Engineer: An isoleucine on a strand of the target offers the binder both its side chain and its backbone. The target is a PspA-associated domain-containing protein from Actinomycetes, and the design is a 74-residue minibinder.

Target: MIIRIMGEGQWDVPDSALSELNTIDGHVEHAVAGGVQAELTEALTRLAATVREHGRQVPDDEIIDSDLIVPDVNATVEEVSVLLADSNSGEGLIPG

Starting binder: SSKREVYRRRFIEFLADMAEQYGVPVSEEEIEQVVDRVLSILYKKANGNPSYEFLETNMVKAATEFLKERKAQQ

Predicted complex (target, then binder):
């Protein structure tokens, strides 16, 4: 799965990392439901850090599609609430 | 603000980030025009009520194609 971290680039993240990403996605959902910006910022920061830890950064040799874009760590509760409410799967930001 | 405006801001930032990453020179005005055009098309296809997943998937494809074409002109 090719995940873009805004301002940094793209990572090729193995499917084995999706379980941990889905756990953090649950923290994102919890922060939004509680309306707590500081918890959201922490969860988004951890989401990006987990992508970097498990992924292999994609070189800038050619322009390629992303499968997923991680929200910027400065994304507001209101903005992320819009993204979550419109998910076709109802499973947050991460597929599965 | 409206949810369409949330999507518009997100996609403008995304296209600007891609352009910077890949060294493709595009103006802020051109980025906005591309995003507005693609959003207009996608809203029509979704009968005015697109999901975020539908918007993101199609915006990523459109942005990638736009930047590839622009880079080929360098």
């Amino acid at each position: 799965m090719i995940i873009r971290i805004m301002g940094e680039g793209q990572w090729d993240v193995p499917d084995s990392a999706l379980s941990e990403l889905n756990t953090i996605d649950g923290h994102v959902e919890h922060a939004v439901a509680g309306g707590v910006q500081a918890e959201l910022t922490e969860a988004l920061t951890r989401l990006a850090a987990t992508v970097r830890e498990h992924g292999r950064q994609v070189p800038d040799d050619e322009i390629i599609d992303s499968d997923l874009i991680v929200p910027d760590v400065n994304a507001t509760v209101e903005e992320v609430s819009v993204l979550l409410a419109d998910s076709n799967s109802g499973e947050g930001l991460i597929p599965g | 603000s409206s949810k369409r405006e949330v999507y518009r801001r997100r996609f403008i930032e995304f296209l600007a980030d891609m352009a910077e990453q890949y060294g493709v020179p595009v103006s802020e005005e051109e980025i906005e025009q591309v995003v507005d055009r693609v959003l207009s098309i996608l809203y029509k296809k979704a009968n005015g009520n697109p999901s975020y997943e539908f918007l993101e998937t199609n915006m990523v494809k459109a942005a990638t194609e736009f930047l590839k074409e622009r880079k080929a002109q360098q």

How do they meet?

Analyst: Every structure and outcome here is computed, with no binding measurements behind it. That isoleucine is target I69. Binder R10 and E56 hydrogen-bond to its backbone, while F14 and V60 rest against it. The binder's first helix also covers target M6, V82 and L83, and its third follows the target loop from I63 to S66.

Engineer: Take the start as the incumbent, the design to beat. What does L67I do?

Analyst: Predicted affinity decreases sharply. Binder L67, in helix 3, only grazes target I63, yet with isoleucine the binder has no reliable placement. So faint a contact does not explain the drop.

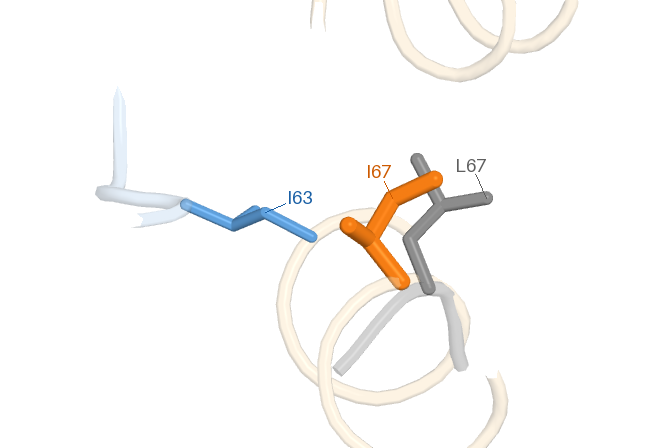
L67I overlaid on the earlier pose near target I63, with the old side chain gray, the new one orange and target residues blue. Throughout, dashed lines are the polar contacts of just the one model drawn; the description keeps to bonds found in a majority of the models.

Engineer: And V24M?

Analyst: It is predicted to bind far worse. This binder loop valine also just brushes target I63, and the variant has no convincing pose. The longer methionine may not fit, though that is an inference.

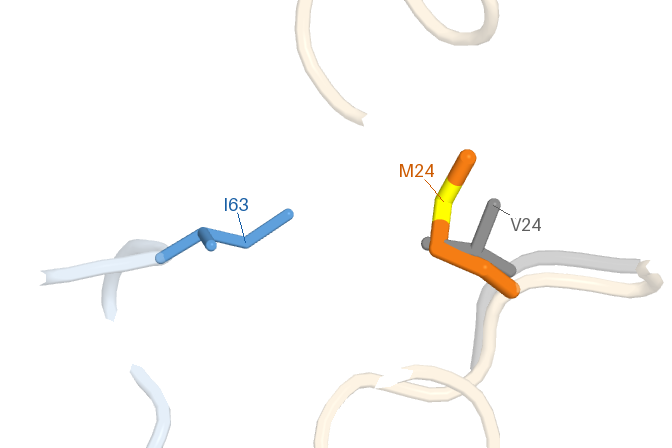
V24M overlaid on the earlier pose, beside target I63.

Engineer: What about R10K+E53Q?

Analyst: Computed binding is about unchanged, so the incumbent stays. In helix 1, R10 bonds to the backbone of target I69 and leans on L83, whereas lysine only skims those two and P71. In helix 3, position 53 trades a faint touch on target N88 for faint ones on E91 and P95. Unless the mutations offset each other, the arginine's hydrogen bond seems dispensable.

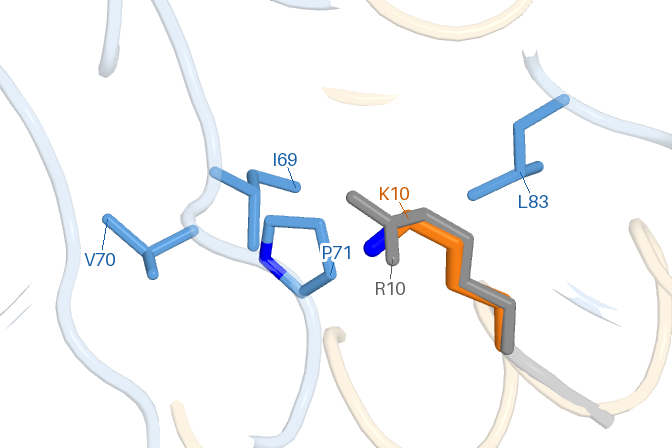
R10K with target I69, V70, P71 and L83.

Engineer: How does D17Y fare?

Analyst: It underperforms badly in silico. D17, in helix 1, lies against target M6 and hydrogen-bonds to the backbone of G7. With tyrosine, the complex becomes uncertain. A small carboxylate probably suits this close approach to a loop better than a bulky ring does.

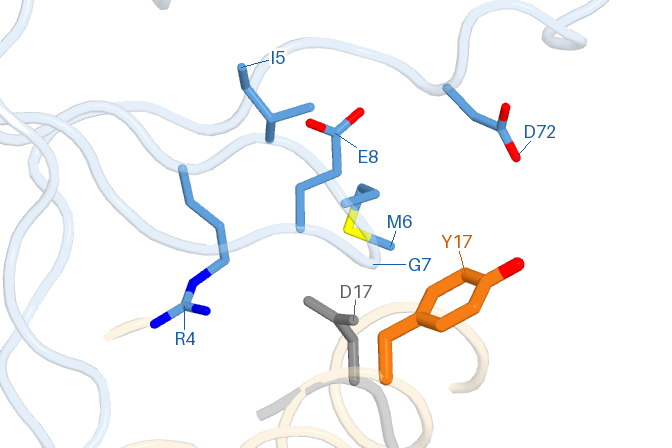
D17Y with target residues including R4, M6, G7 and D72.

Engineer: The next step is V60I.

Analyst: That is predicted to bind more weakly. Either side chain reaches from helix 3 to target D65, S66 and I69, and binder D17 even gains packing against target G7. The contacts leave the decline unexplained.

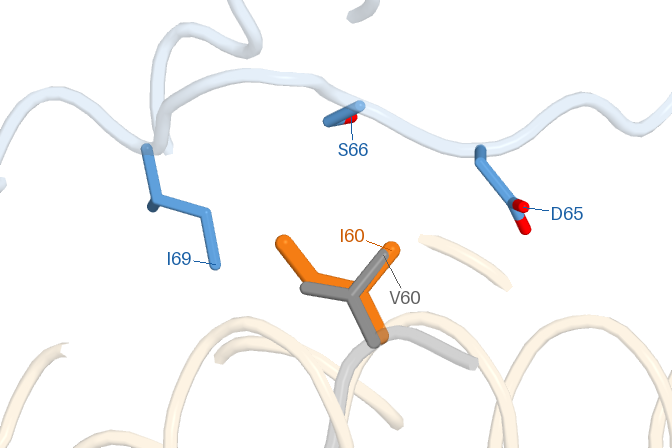
V60I with target D65, S66 and I69.

Engineer: What comes of V6Y+E53T?

Analyst: Computed binding goes down. In helix 1, tyrosine keeps the valine's contacts with target E79 and V82 and adds L83, while position 53 loses its light touch on target N88. Farther away, binder T64 lets go of target I64, and binder K71 of target I63. The binder may be shifting, but neither mutation can be singled out.

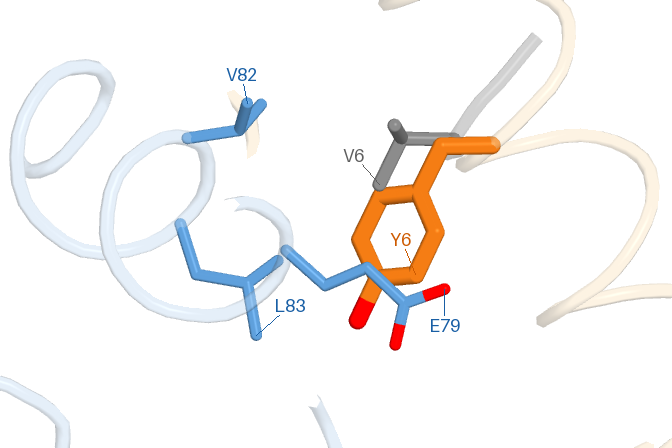
V6Y with target E79, V82 and L83.

Engineer: Back at position 67, what about L67V?

Analyst: The variant is predicted to bind much more weakly. The leucine's marginal contact with target I63 gives way to an unresolved interface. Valine is less favorable in helices, which might contribute, but the contacts offer no clear cause.

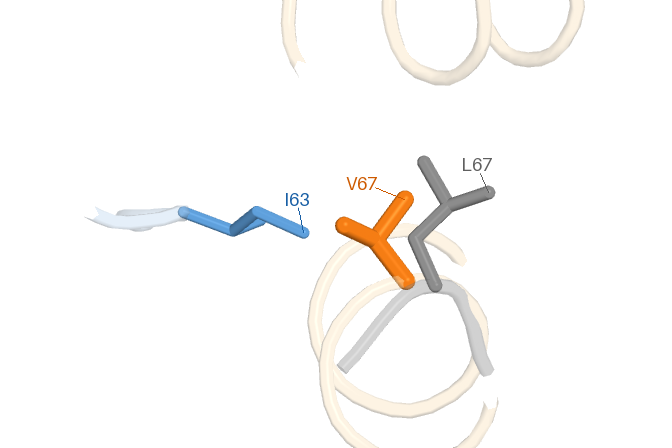
L67V overlaid on the earlier pose, beside target I63.

Engineer: And F14L+M18F?

Analyst: Predicted affinity decreases steeply. Both sit in helix 1, where F14 presses on target R4, M6 and I69, and M18 lightly meets target R4, I63 and I64. The pair yields no trustworthy pose, and this step alone cannot say which mutation is responsible.

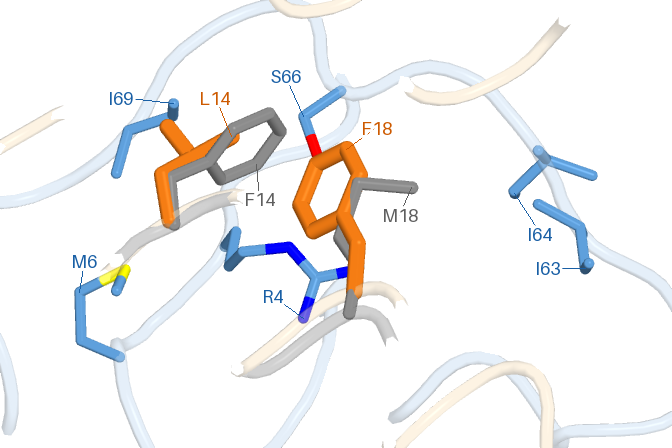
F14L+M18F overlaid on the earlier pose, with target R4, M6, I63, I64, S66 and I69.

Engineer: What does R9G do?

Analyst: It is predicted to bind far worse. R9, in helix 1, forms a salt bridge with target E79, and the glycine variant cannot be placed with confidence. Glycine removes the charge and tends to loosen helices, so either effect could matter.

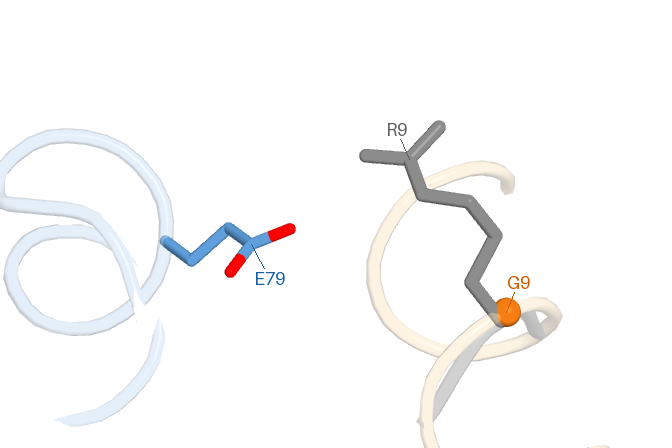
R9G overlaid on the earlier pose, beside target E79.

Engineer: How about T64M?

Analyst: Computed binding goes down a long way. T64, in helix 3, nestles against target I63, I64 and D65 and hydrogen-bonds to D65. Methionine leaves no settled complex, plausibly because it lacks the hydroxyl and needs more room.

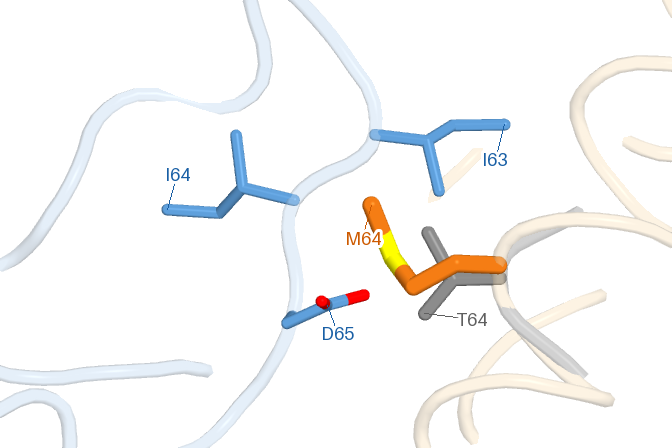
T64M overlaid on the earlier pose, with target I63, I64 and D65.

Engineer: And K61R?

Analyst: It underperforms severely in silico. K61, in helix 3, hardly reaches target D65, and arginine keeps its charge, yet the pose becomes unreliable. The contacts do not account for this.

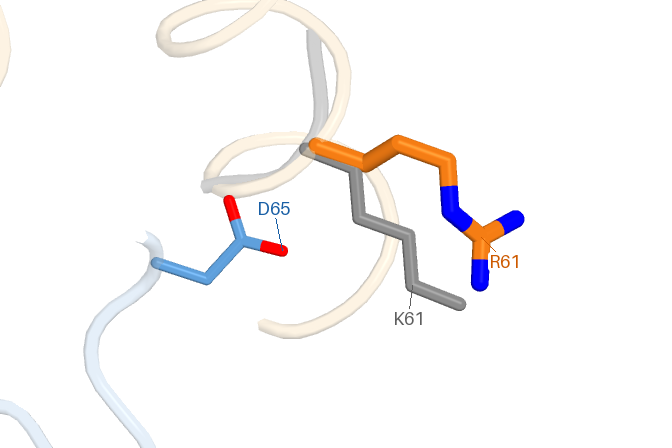
K61R beside target D65.

Engineer: What happens with F14L alone?

Analyst: It is predicted to bind more tightly and becomes the incumbent. Leucine keeps the phenylalanine's hydrophobic contacts with target M6 and I69 while giving up R4, so a smaller nonpolar side chain seems to fit more comfortably. This also points to M18F, alone or in combination, as the trouble in the earlier pair.

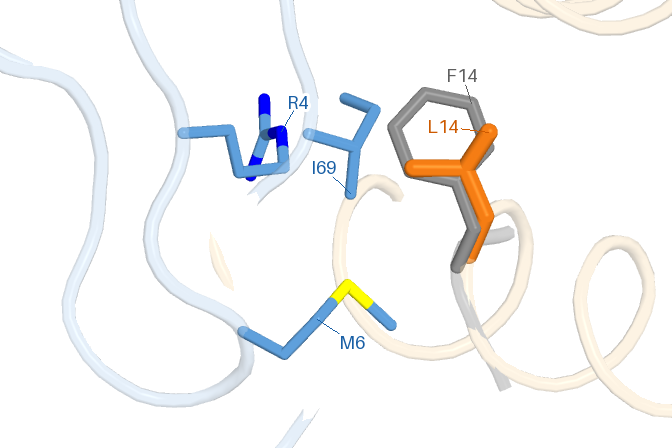
F14L with target R4, M6 and I69.

Engineer: With L14 carried forward, what about E56D+K61L?

Analyst: Predicted affinity decreases greatly. In this incumbent, binder E56 rests on target I69 and binder K61 grazes target D65, while the variant has no dependable pose. Aspartate shortens the reach and leucine removes a positive charge near an acidic loop, but their effects cannot be separated.

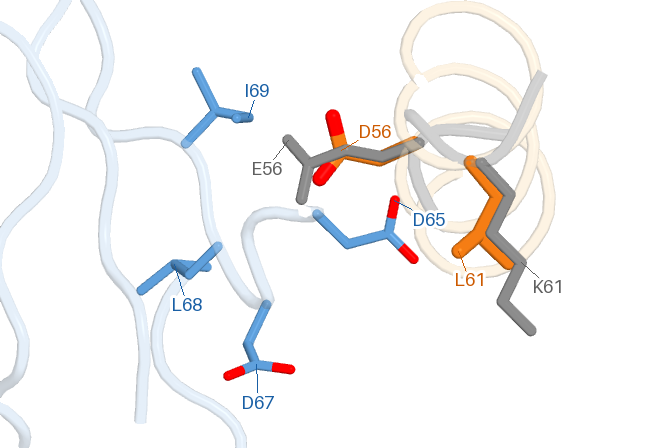
E56D+K61L overlaid on the earlier pose, with target D65, D67, L68 and I69.

Engineer: Next is L14A+D17T.

Analyst: That pair is predicted to bind much worse. Binder L14 covers target M6 and I69, while binder D17 touches M6, bonds to the G7 backbone and here forms a salt bridge with target R4. No clear interface survives. Lost hydrophobic bulk, lost charge or both could be the cause.

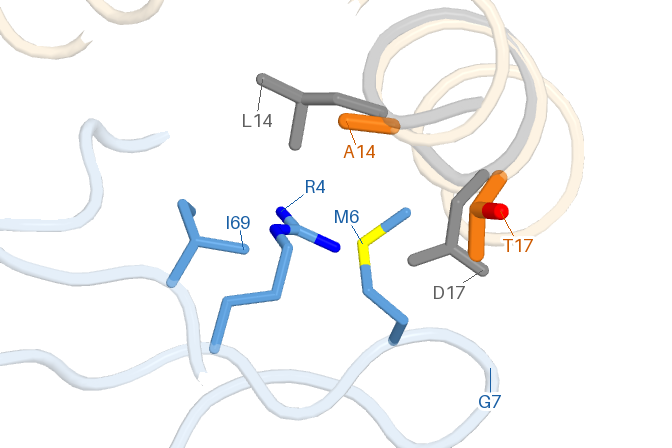
L14A+D17T overlaid on the earlier pose, with target R4, M6, G7 and I69.

Engineer: How does R10F+L67I fare?

Analyst: It outperforms the incumbent by a wide margin in silico, and both mutations are kept. Phenylalanine gives up the arginine's backbone hydrogen bond and settles among target M6, I69, P71 and L83, a nonpolar patch that should suit a ring. Binder I67 now sits against target I63, which leucine only grazed.

Elsewhere, binder Y22 gains a hydrogen bond to target R4, and binder E13 meets target M6, though it also nears the like-charged D72. Binder Q21 loses its packing with target D60, as does binder V60 with target I69. Since L67I alone does poorly in the starting design, R10F is a tempting explanation, but it is never isolated and the background now includes L14. The credit belongs to the pair.

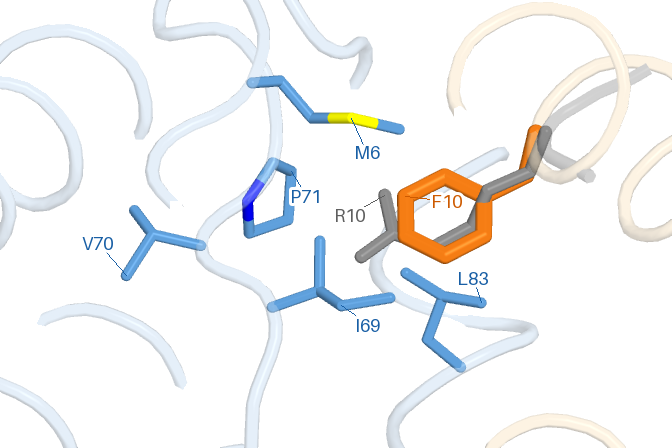
R10F with target M6, I69, V70, P71 and L83.

Engineer: And K3N+V6L?

Analyst: Computed binding goes down sharply. Early in helix 1, K3 lies against target V82 and D86 and forms a salt bridge with D86, while V6 contacts target E79 and V82. The variant's placement is uncertain. Asparagine cannot make that salt bridge and leucine may crowd the target helix, so either could be at fault.

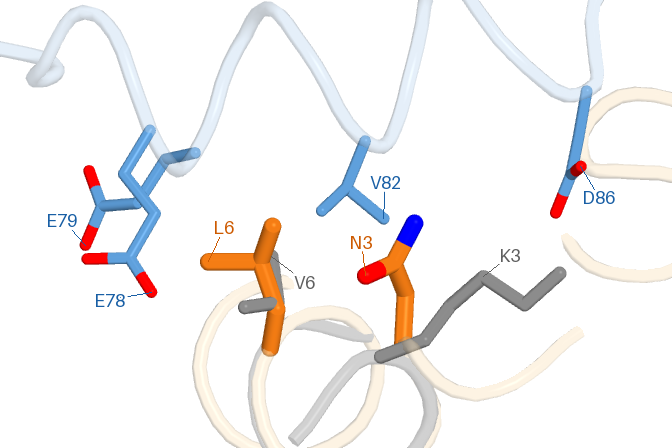
K3N+V6L overlaid on the earlier pose, with target E78, E79, V82 and D86.

Engineer: What about E56R?

Analyst: Predicted affinity increases, making this the incumbent. Glutamate touches target I69 and bonds to its backbone. Arginine still touches I69, adds target L68, and bonds to the backbone of target D67 instead. Its longer reach probably helps, and a positive charge may suit this acidic stretch, although no salt bridge appears.

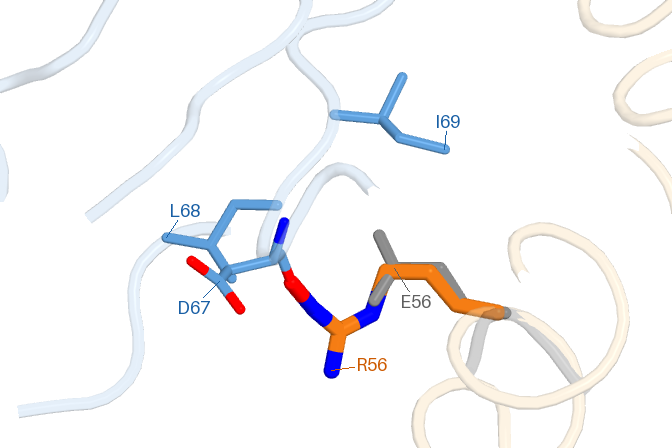
E56R with target D67, L68 and I69.

Engineer: And Y7W?

Analyst: It is predicted to bind more weakly, so tyrosine stays. Both rings reach from helix 1 to target V82 and L83, but tryptophan loses the hydrogen bond to target D86. Binder M18 gains contact with target R4, while binder F10 parts from target P71 and binder T64 from target I64. The missing hydroxyl and larger ring may both contribute.

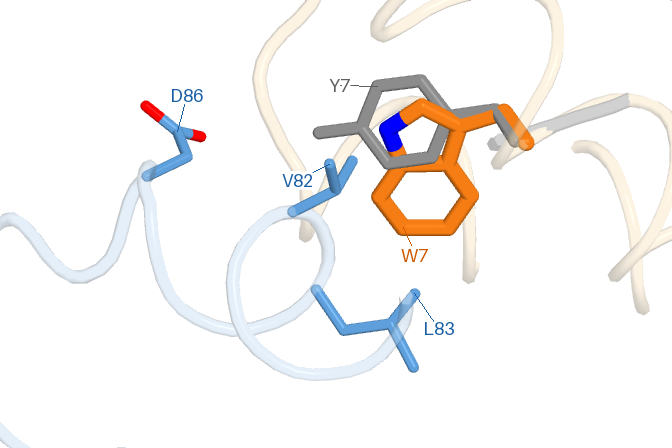
Y7W with target V82, L83 and D86.

Engineer: Which design ranks highest overall?

Analyst: The one carrying R10F+F14L+E56R+L67I, which is predicted to bind far better than the start, with a confidently modelled interface.

Its sequence: SSKREVYRRFFIELLADMAEQYGVPVSEEEIEQVVDRVLSILYKKANGNPSYEFLRTNMVKAATEFIKERKAQQ

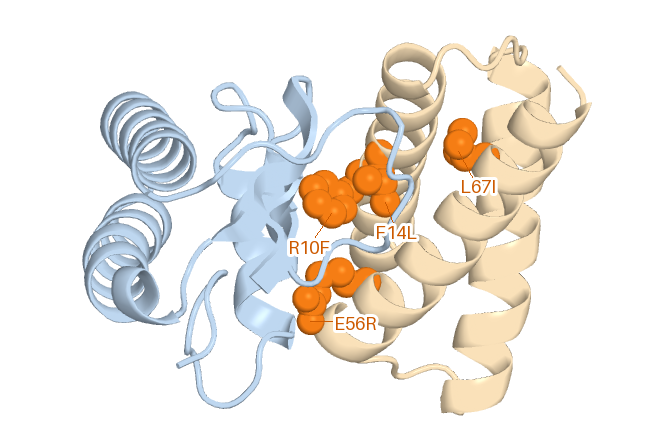
The whole final complex, with the target pale blue, the binder pale orange and side chains that differ from the start as orange spheres.

Engineer: So what does this target want from a binder?

Analyst: The predictions favor a nonpolar center over target M6, I69, P71 and L83, supplied by binder F10 and L14. F10 is supported only together with I67, which meets target I63. At binder position 56 they favor a long, positive arginine that reaches the backbone of target D67.

Around that center, they favor keeping side chains that both pack and make polar bonds: binder K3 and Y7 at target D86, a small acidic D17 at target M6 and G7, and a compact T64 at target D65. Binder positions 6 and 60 do best as valine among the variants seen.

They disfavor extra bulk at binder positions 7, 17, 24, 60 and 64, and probably 18, as well as glycine at 9. Even mild swaps at the margins, such as K61R and L67V, can be costly in silico, and a mutation that fares poorly in one setting may still belong in another.